Nanobody variants against Bdellovibrio 8-oxo-dGTP diphosphatase

The target was 8-oxo-dGTP diphosphatase from Bdellovibrio: MTKQPVLVVAAVIQRQEDPEGRILVVRRGPDQSGAGFWEFPGGKVEAGEAPEQALAREITEELALNIRVHDLIGEVDFAYPSKTIRLRVYWASVKGGEDLVLTEHDDFRWQRAEEIDVMSLSAADRPFVEKILNGYGKR

The starting nanobody was: EVQLVESGGGLVQPGRSLTLSCAASGFTVEGKYMGWYRQAPGKQRELVAAIEFRGTAYADSVKGRFTISRDNAKNSIYLQMNSLRPEDTALYYCAANNDYLAKGLYWGQGTQVTVSS

Computed backbone of the complex, before any changes:
């Protein structure tokens, strides 16, 4: 039997005027799969959606932020015991002055990538910390 | 059929330790999200500790005192609770997710921990 991976998108969001280039990480709430672990926010791509459309929609729904989606950082297939996900991660930005609203997550941090505790992240997100530190997808 | 069975709860004095166990059947614990949650009377259920692959997460109130671990050979997870305080009194639940993107968790029936002098 062939298992198709589930396409998931996530955003590494920066505020446009932040000189430290801090990125947003969010913590999964108690009712979510993977509760207590941190992640780059995002979600599943629905049928008929382009990945960037899905990403903007998910960020609006989860955080009430309007992002501009920039270049792809990378894509990995990550095998969980029950399914494989295909995670595509993009750079993104918000204009200054917008405050986020947590709808499903229970915490957030704006932090420099060097300060991220990699083992505190959801397993699928962990490979992207090294990619971010090496400047993948920045042009 | 997925079952999670907690054990190891009891009445202990402040400053003492307990180890909780959660034995799983109907699925394999290796690699999966599993966690310990607790609910005190009149409060919402809260995450205490979680494990996914080799990563762990803890509530701020228990960091440095509690340790979650997994034993794949025994298909079980554990919670080592040191330096117990009265505010740790709660019904402790084991929880697991069989599917990373699925909503909801499988729950055990809970084991009572009471910390009282």
């Amino acid at each position: 039997m062939t298992k198709q991976p589930v396409l998931v998108v996530a955003a590494v969001i920066q505020r446009q005027e932040d000189p430290e280039g801090r990125i947003l990480v969010v913590r999964r709430g108690p009712d979510q799969s993977g509760a207590g672990f941190w992640e780059f926010p995002g979600g599943k791509v629905e049928a008929g959606e382009a990945p960037e459309q899905a990403l903007a929609r998910e960020i609006t729904e989860e955080l009430a932020l309007n992002i501009r989606v920039h270049d792809l950082i990378g894509e990995v297939d990550f095998a969980y015991p029950s399914k494989t996900i295909r995670l595509r991660v993009y750079w993104a930005s918000v204009k200054g002055g917008e405050d986020l609203v947590l709808t499903e997550h229970d915490d957030f941090r704006w932090q420099r990538a060097e300060e991220i505790d990699v083992m505190s992240l959801s397993a699928a997100d962990r490979p992207f910390v090294e990619k971010i530190l090496n400047g993948y997808g920045k042009r | 059929e997925v079952q999670l069975v907690e054990s190891g709860g009891g009445l202990v004095q402040p400053g003492r330790s307990l180890t909780l166990s959660c034995a799983a059947s109907g699925f394999t614990v290796e690699g999966k999200y599993m966690g310990w949650y607790r609910q005190a009377p009149g409060k919402q259920r809260e995450l205490v500790a979680a494990i996914e692959f080799r990563g762990t997460a803890y509530a701020d109130s228990v960091k440095g005192r509690f340790t979650i671990s997994r034993d794949n050979a025994k298909n079980s997870i554990y919670l080592q609770m040191n330096s117990l305080r009265p505010e740790d009194t709660a019904l402790y639940y084991c929880a697991a997710n069989n599917d990373y993107l699925a909503k909801g968790l499988y729950w055990g029936q809970g084991t009572q921990v009471t910390v009282s002098s």

All structures and binding outcomes described here were predicted by computation, not measured.

Ala50Leu, in the binder's CDR2, was predicted to destabilize the complex relative to the starting design. Leucine added hydrophobic bulk, but neither version could be placed reliably on the target, so no contact explained the result.

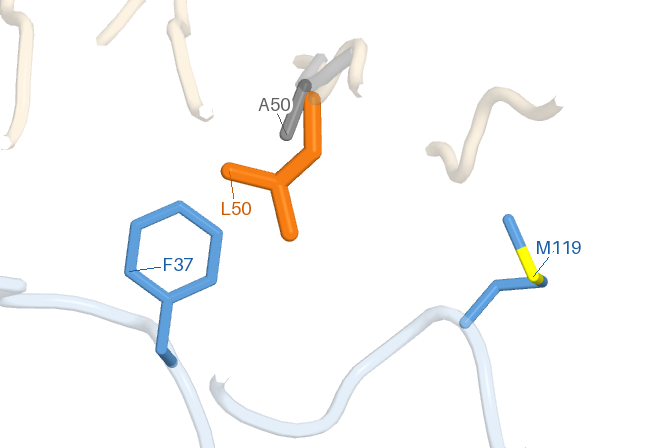
Ala50Leu with target Phe37 and Met119, the old binder laid onto the new pose; in close-ups the old side chain is gray, the new one orange and target residues blue. Each close-up shows one of several predicted models, with close polar atoms joined by dashes; the text goes by what most predictions agree on, which may be fewer bonds.

Ala50Trp put a large aromatic ring at the same position and was also predicted to destabilize the complex. The binding mode remained uncertain. Since both larger residues fared worse than alanine, space there may have been limited.

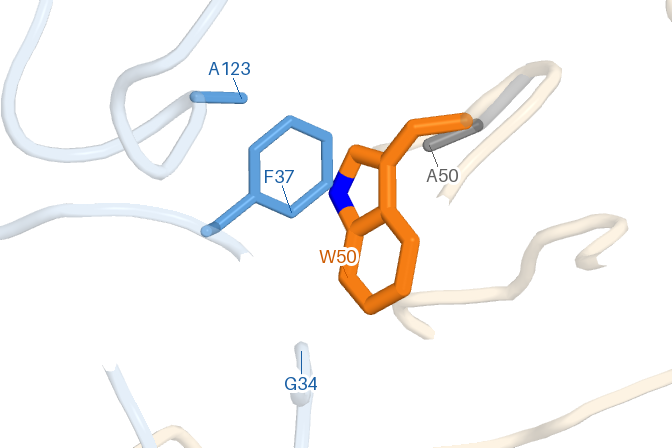
Ala50Trp with target Gly34, Phe37 and Ala123, the old binder overlaid on the new pose.

For Glu52Arg, also in CDR2, the prediction was a less stable complex. The mutation exchanged an acid for a longer, positively charged side chain, with no dependable pose before or after.

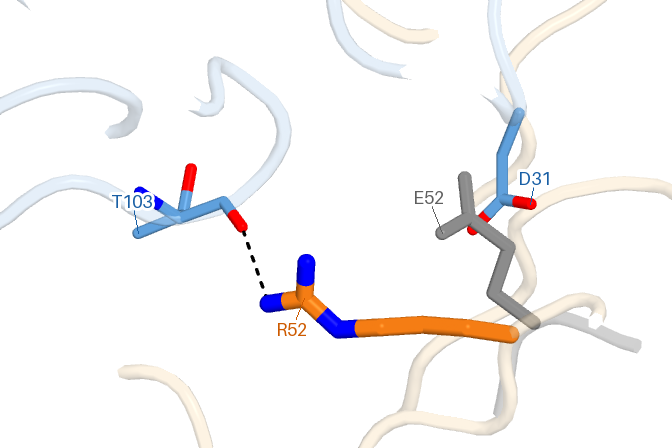
Glu52Arg with target Asp31 and Thr103, the old binder superimposed on the new pose.

Tyr33Leu, in CDR1, was predicted to destabilize the complex. It removed an aromatic ring and a hydroxyl capable of hydrogen bonding, but the binder's placement was too uncertain to show what either had touched.

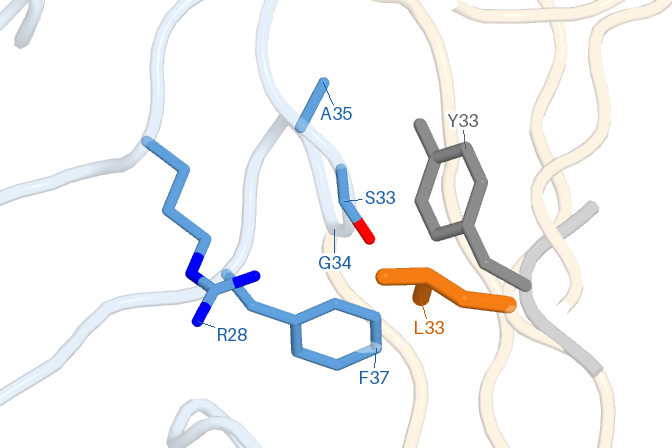
Tyr33Leu with target Ser33, Gly34, Ala35 and Phe37.

The Glu52Lys mutant was computed to form a less stable complex. It offered no trustworthy contacts, although together with the arginine result it suggested that a long, positive side chain did not suit this position.

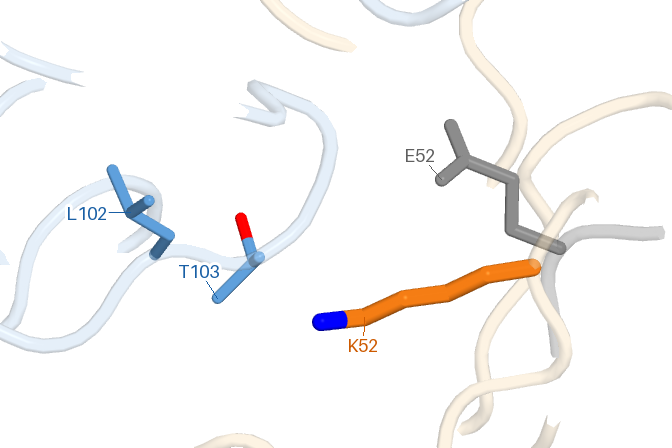
Glu52Lys with target Leu102 and Thr103, the old binder laid onto the new pose.

Glu52Asp kept the negative charge on a shorter side chain and was likewise predicted to destabilize the complex. The pose was still unresolved, but charge alone seemed not to account for the preference for glutamate. The starting sequence remained the working design.

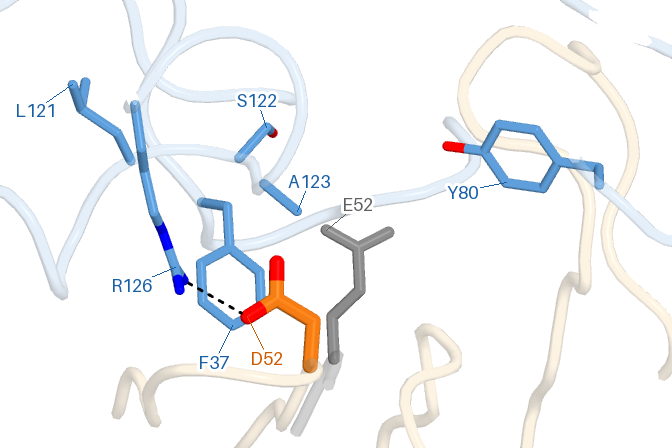
Glu52Asp with target Phe37, Tyr80, Ser122 and Arg126.

Tyr100Pro, in CDR3, was predicted to stabilize the complex greatly. The previously unplaced binder now took a well-defined position, with its Pro100 against target Tyr80. Proline restricts the backbone and packs well on aromatic rings, so it may have both shaped the loop and supplied a compact contact. This mutant became the working design.

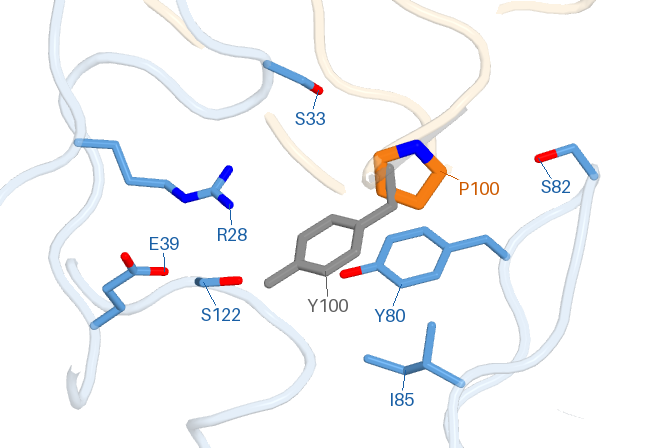
Tyr100Pro with target Arg28, Tyr80, Ser82 and Ile85.

Pro100Ala brought a large predicted destabilization. The proline had rested on target Tyr80, whereas the alanine mutant had no reliable binding mode. A small side chain was apparently not enough, which pointed to a role for proline's ring or its rigidity.

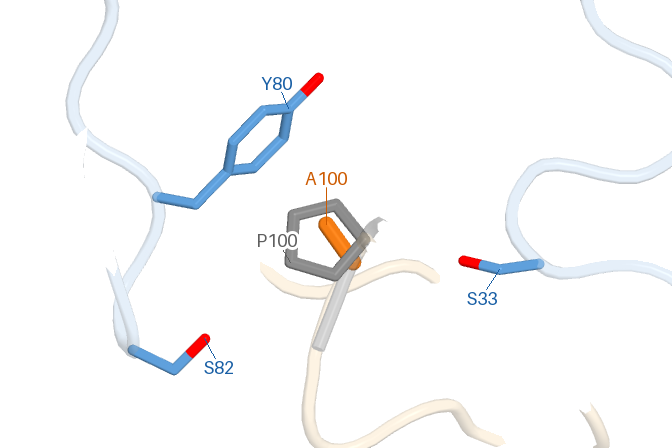
Pro100Ala with target Ser33, Tyr80 and Ser82.

Tyr33Arg, in CDR1, was predicted to destabilize the complex severely. In the working design, binder Tyr33 lay against target Gly34, Ala35 and Phe37 and hydrogen-bonded to the backbone of that alanine. With arginine, the whole pose became uncertain. This uncharged patch probably favored a flat ring with a polar tip, which neither arginine nor the earlier leucine offered.

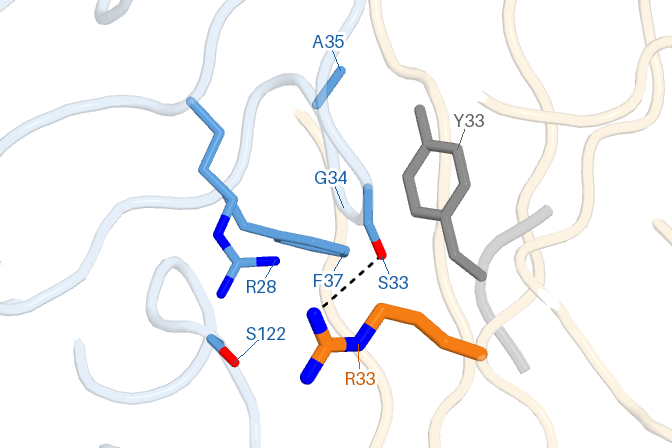
Tyr33Arg with target Arg28, Gly34, Ala35 and Phe37.

Lys32Thr, at the neighboring CDR1 position, was predicted to stabilize the complex. Lysine had packed against target Pro81, which threonine only grazed. Elsewhere, binder Tyr33 gained contact with target Ser33, and binder Leu101 with target Val8. The shorter, neutral side chain may have let the loops settle more closely. Thr32 joined Pro100 in the working design.

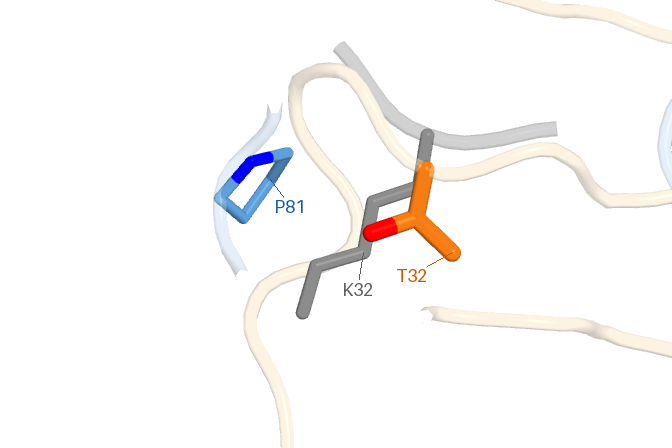
Lys32Thr with target Pro81.

With Glu52Leu in CDR2, the modelled complex lost stability. Glutamate had packed against target Phe37, and leucine kept that contact while also reaching target Tyr80, so the contacts did not explain the loss. Given the arginine, lysine and aspartate results, the position may have needed both glutamate's charge and its reach.

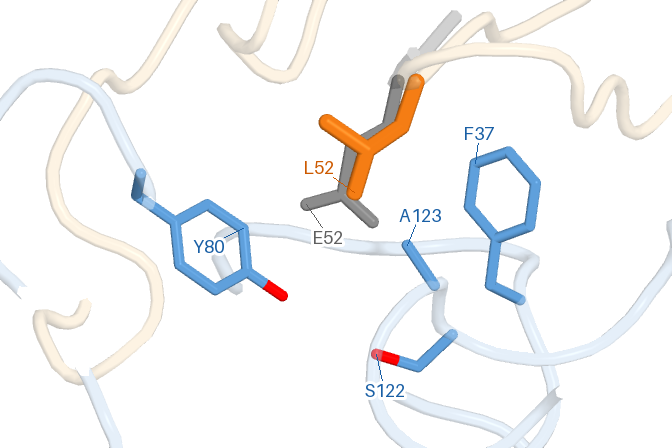
Glu52Leu with target Phe37, Tyr80, Ser122 and Ala123.

Gly31Tyr, in CDR1, was predicted to destabilize the complex. Glycine only brushed target Tyr80 and Pro81, and the much larger tyrosine did no more. The mutation may have cost the loop glycine's backbone freedom without adding useful packing.

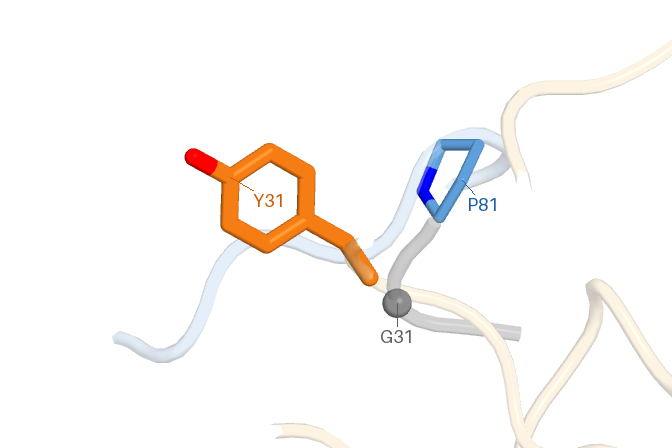
Gly31Tyr with target Pro81.

Pro100Phe, in CDR3, lowered the predicted stability of the complex. Proline by then sat against target Tyr80 and Lys83. Phenylalanine kept the former but traded the latter for target Ile85, while binder Tyr33 lost its packing with target Ser33. The bulkier ring may have shifted the binder enough to disturb CDR1, and proline was retained.

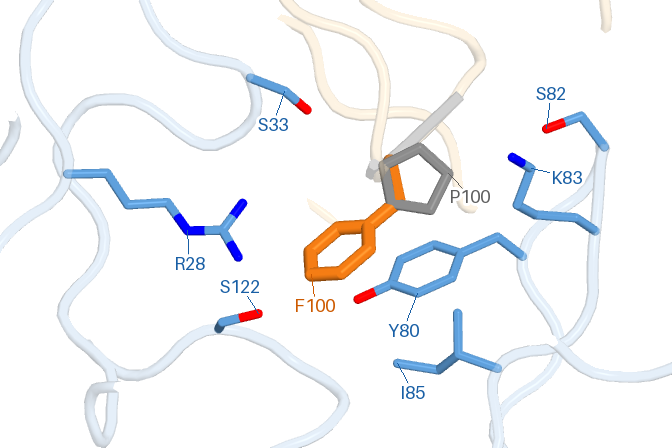
Pro100Phe with target Ser33, Tyr80, Lys83 and Ile85.

Asn98Glu, also in CDR3, was predicted to stabilize the complex. The residue kept its backbone hydrogen bond to target Ser82 and now packed against that serine too. In the binder's framework, Arg45 gained a salt bridge with target Asp31, and Tyr37 moved its hydrogen bond from the backbone of target Pro30 to that of Asp31. Target Ser33 lost packing with binder Asn97 but gained a hydrogen bond to the backbone of binder Asp99. Because the glutamate formed no salt bridge with the target itself, the benefit may have come from this wider adjustment. Glu98 was carried forward in the working design.

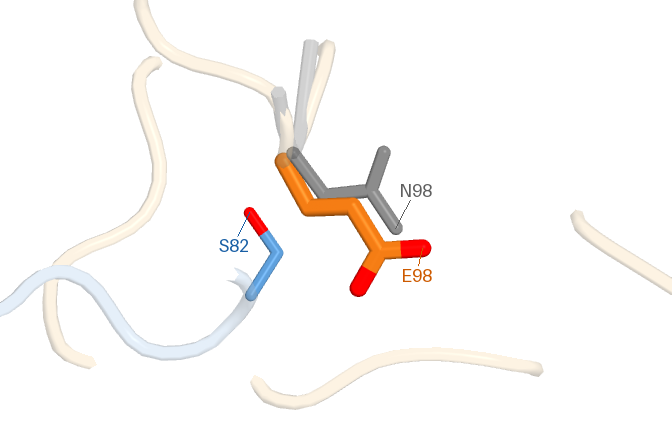
Asn98Glu with target Ser82.

Thr32Val, in CDR1, left the predicted stability essentially unchanged. Replacing the hydroxyl with a methyl group turned a glancing touch on target Pro81 into fuller packing. Lysine had also packed there without advantage, so that contact appeared to matter little. Threonine stayed.

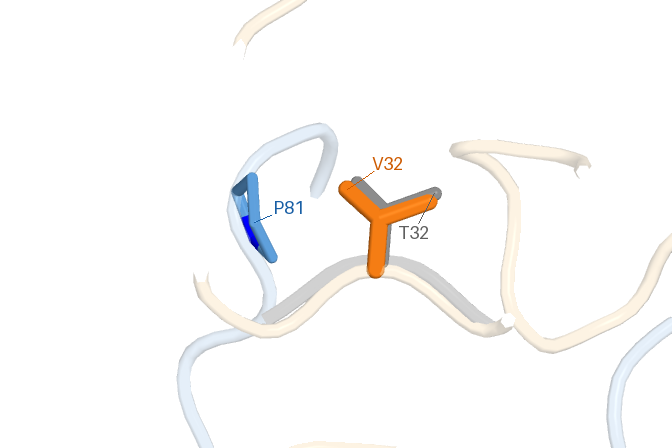
Thr32Val with target Pro81.

Pro100Tyr, which restored the starting residue in CDR3, was predicted to destabilize the complex. Tyrosine preserved the hydrogen bond from its backbone to target Arg28 and the packing with target Tyr80 and Ile85, but leaned on Arg28 instead of target Lys83. Binder Arg45 lost its salt bridge with target Asp31, binder Tyr37 returned to the backbone of target Pro30, and binder Leu101 lost target Ile85. As with phenylalanine, a large ring seemed to be accommodated at the expense of contacts elsewhere, and the mutation was not kept.

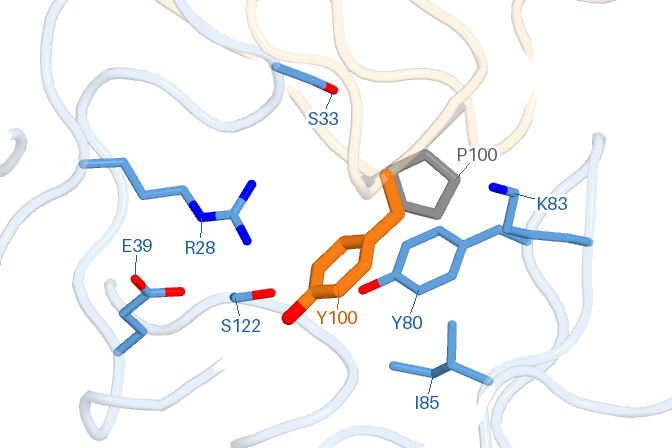
Pro100Tyr with target Arg28, Tyr80, Lys83 and Ile85.

The best design overall carried Lys32Thr/Asn98Glu/Tyr100Pro and was predicted to form a far more stable complex than the start, with a confidently modelled interface. Its sequence was: EVQLVESGGGLVQPGRSLTLSCAASGFTVEGTYMGWYRQAPGKQRELVAAIEFRGTAYADSVKGRFTISRDNAKNSIYLQMNSLRPEDTALYYCAANEDPLAKGLYWGQGTQVTVSS

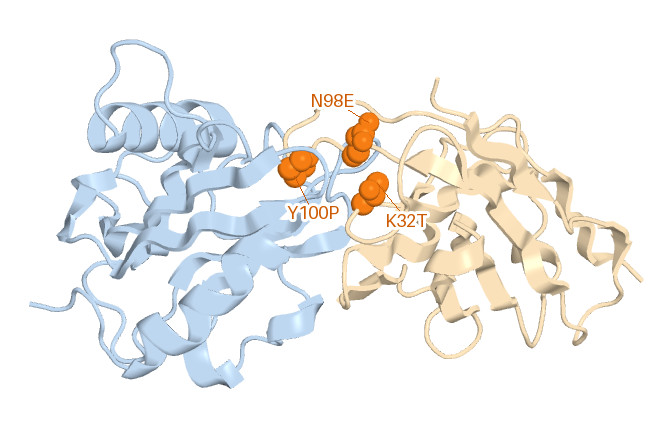
The whole final complex, with the target pale blue, the binder pale orange and the side chains that differ from the start as orange spheres.

Above all, the predictions favored proline at binder position 100, against target Tyr80, Lys83 and Ile85, and tyrosine at binder position 33, over target Ser33 to Ala35 and Phe37. They also favored glutamate at binder positions 52 and 98, beside target Phe37 and Ser82 respectively, and a short, neutral threonine or valine at binder position 32.

Other contacts in the final model were not tested by mutation. Binder Phe53 covered target Phe78, Tyr80 and Ala123, while binder Leu101 met target Val8, Lys44 and Ile85. Salt bridges joined binder Asp99 to target Lys83 and binder Lys103 to target Glu104. The framework contributed as well, with binder Tyr37, Arg45 and Trp107 gathered around target Asp31.

On the binder, the predictions disfavored alanine or large aromatics at 100, leucine or arginine at 33, tyrosine at 31, and basic, shorter or hydrophobic replacements for Glu52. Added bulk at 50 also fared poorly, though that evidence, like most of it at 52, came from uncertain poses. Extra local packing was not enough on its own: the favored side chains were those that accompanied a better fit across the rest of the interface.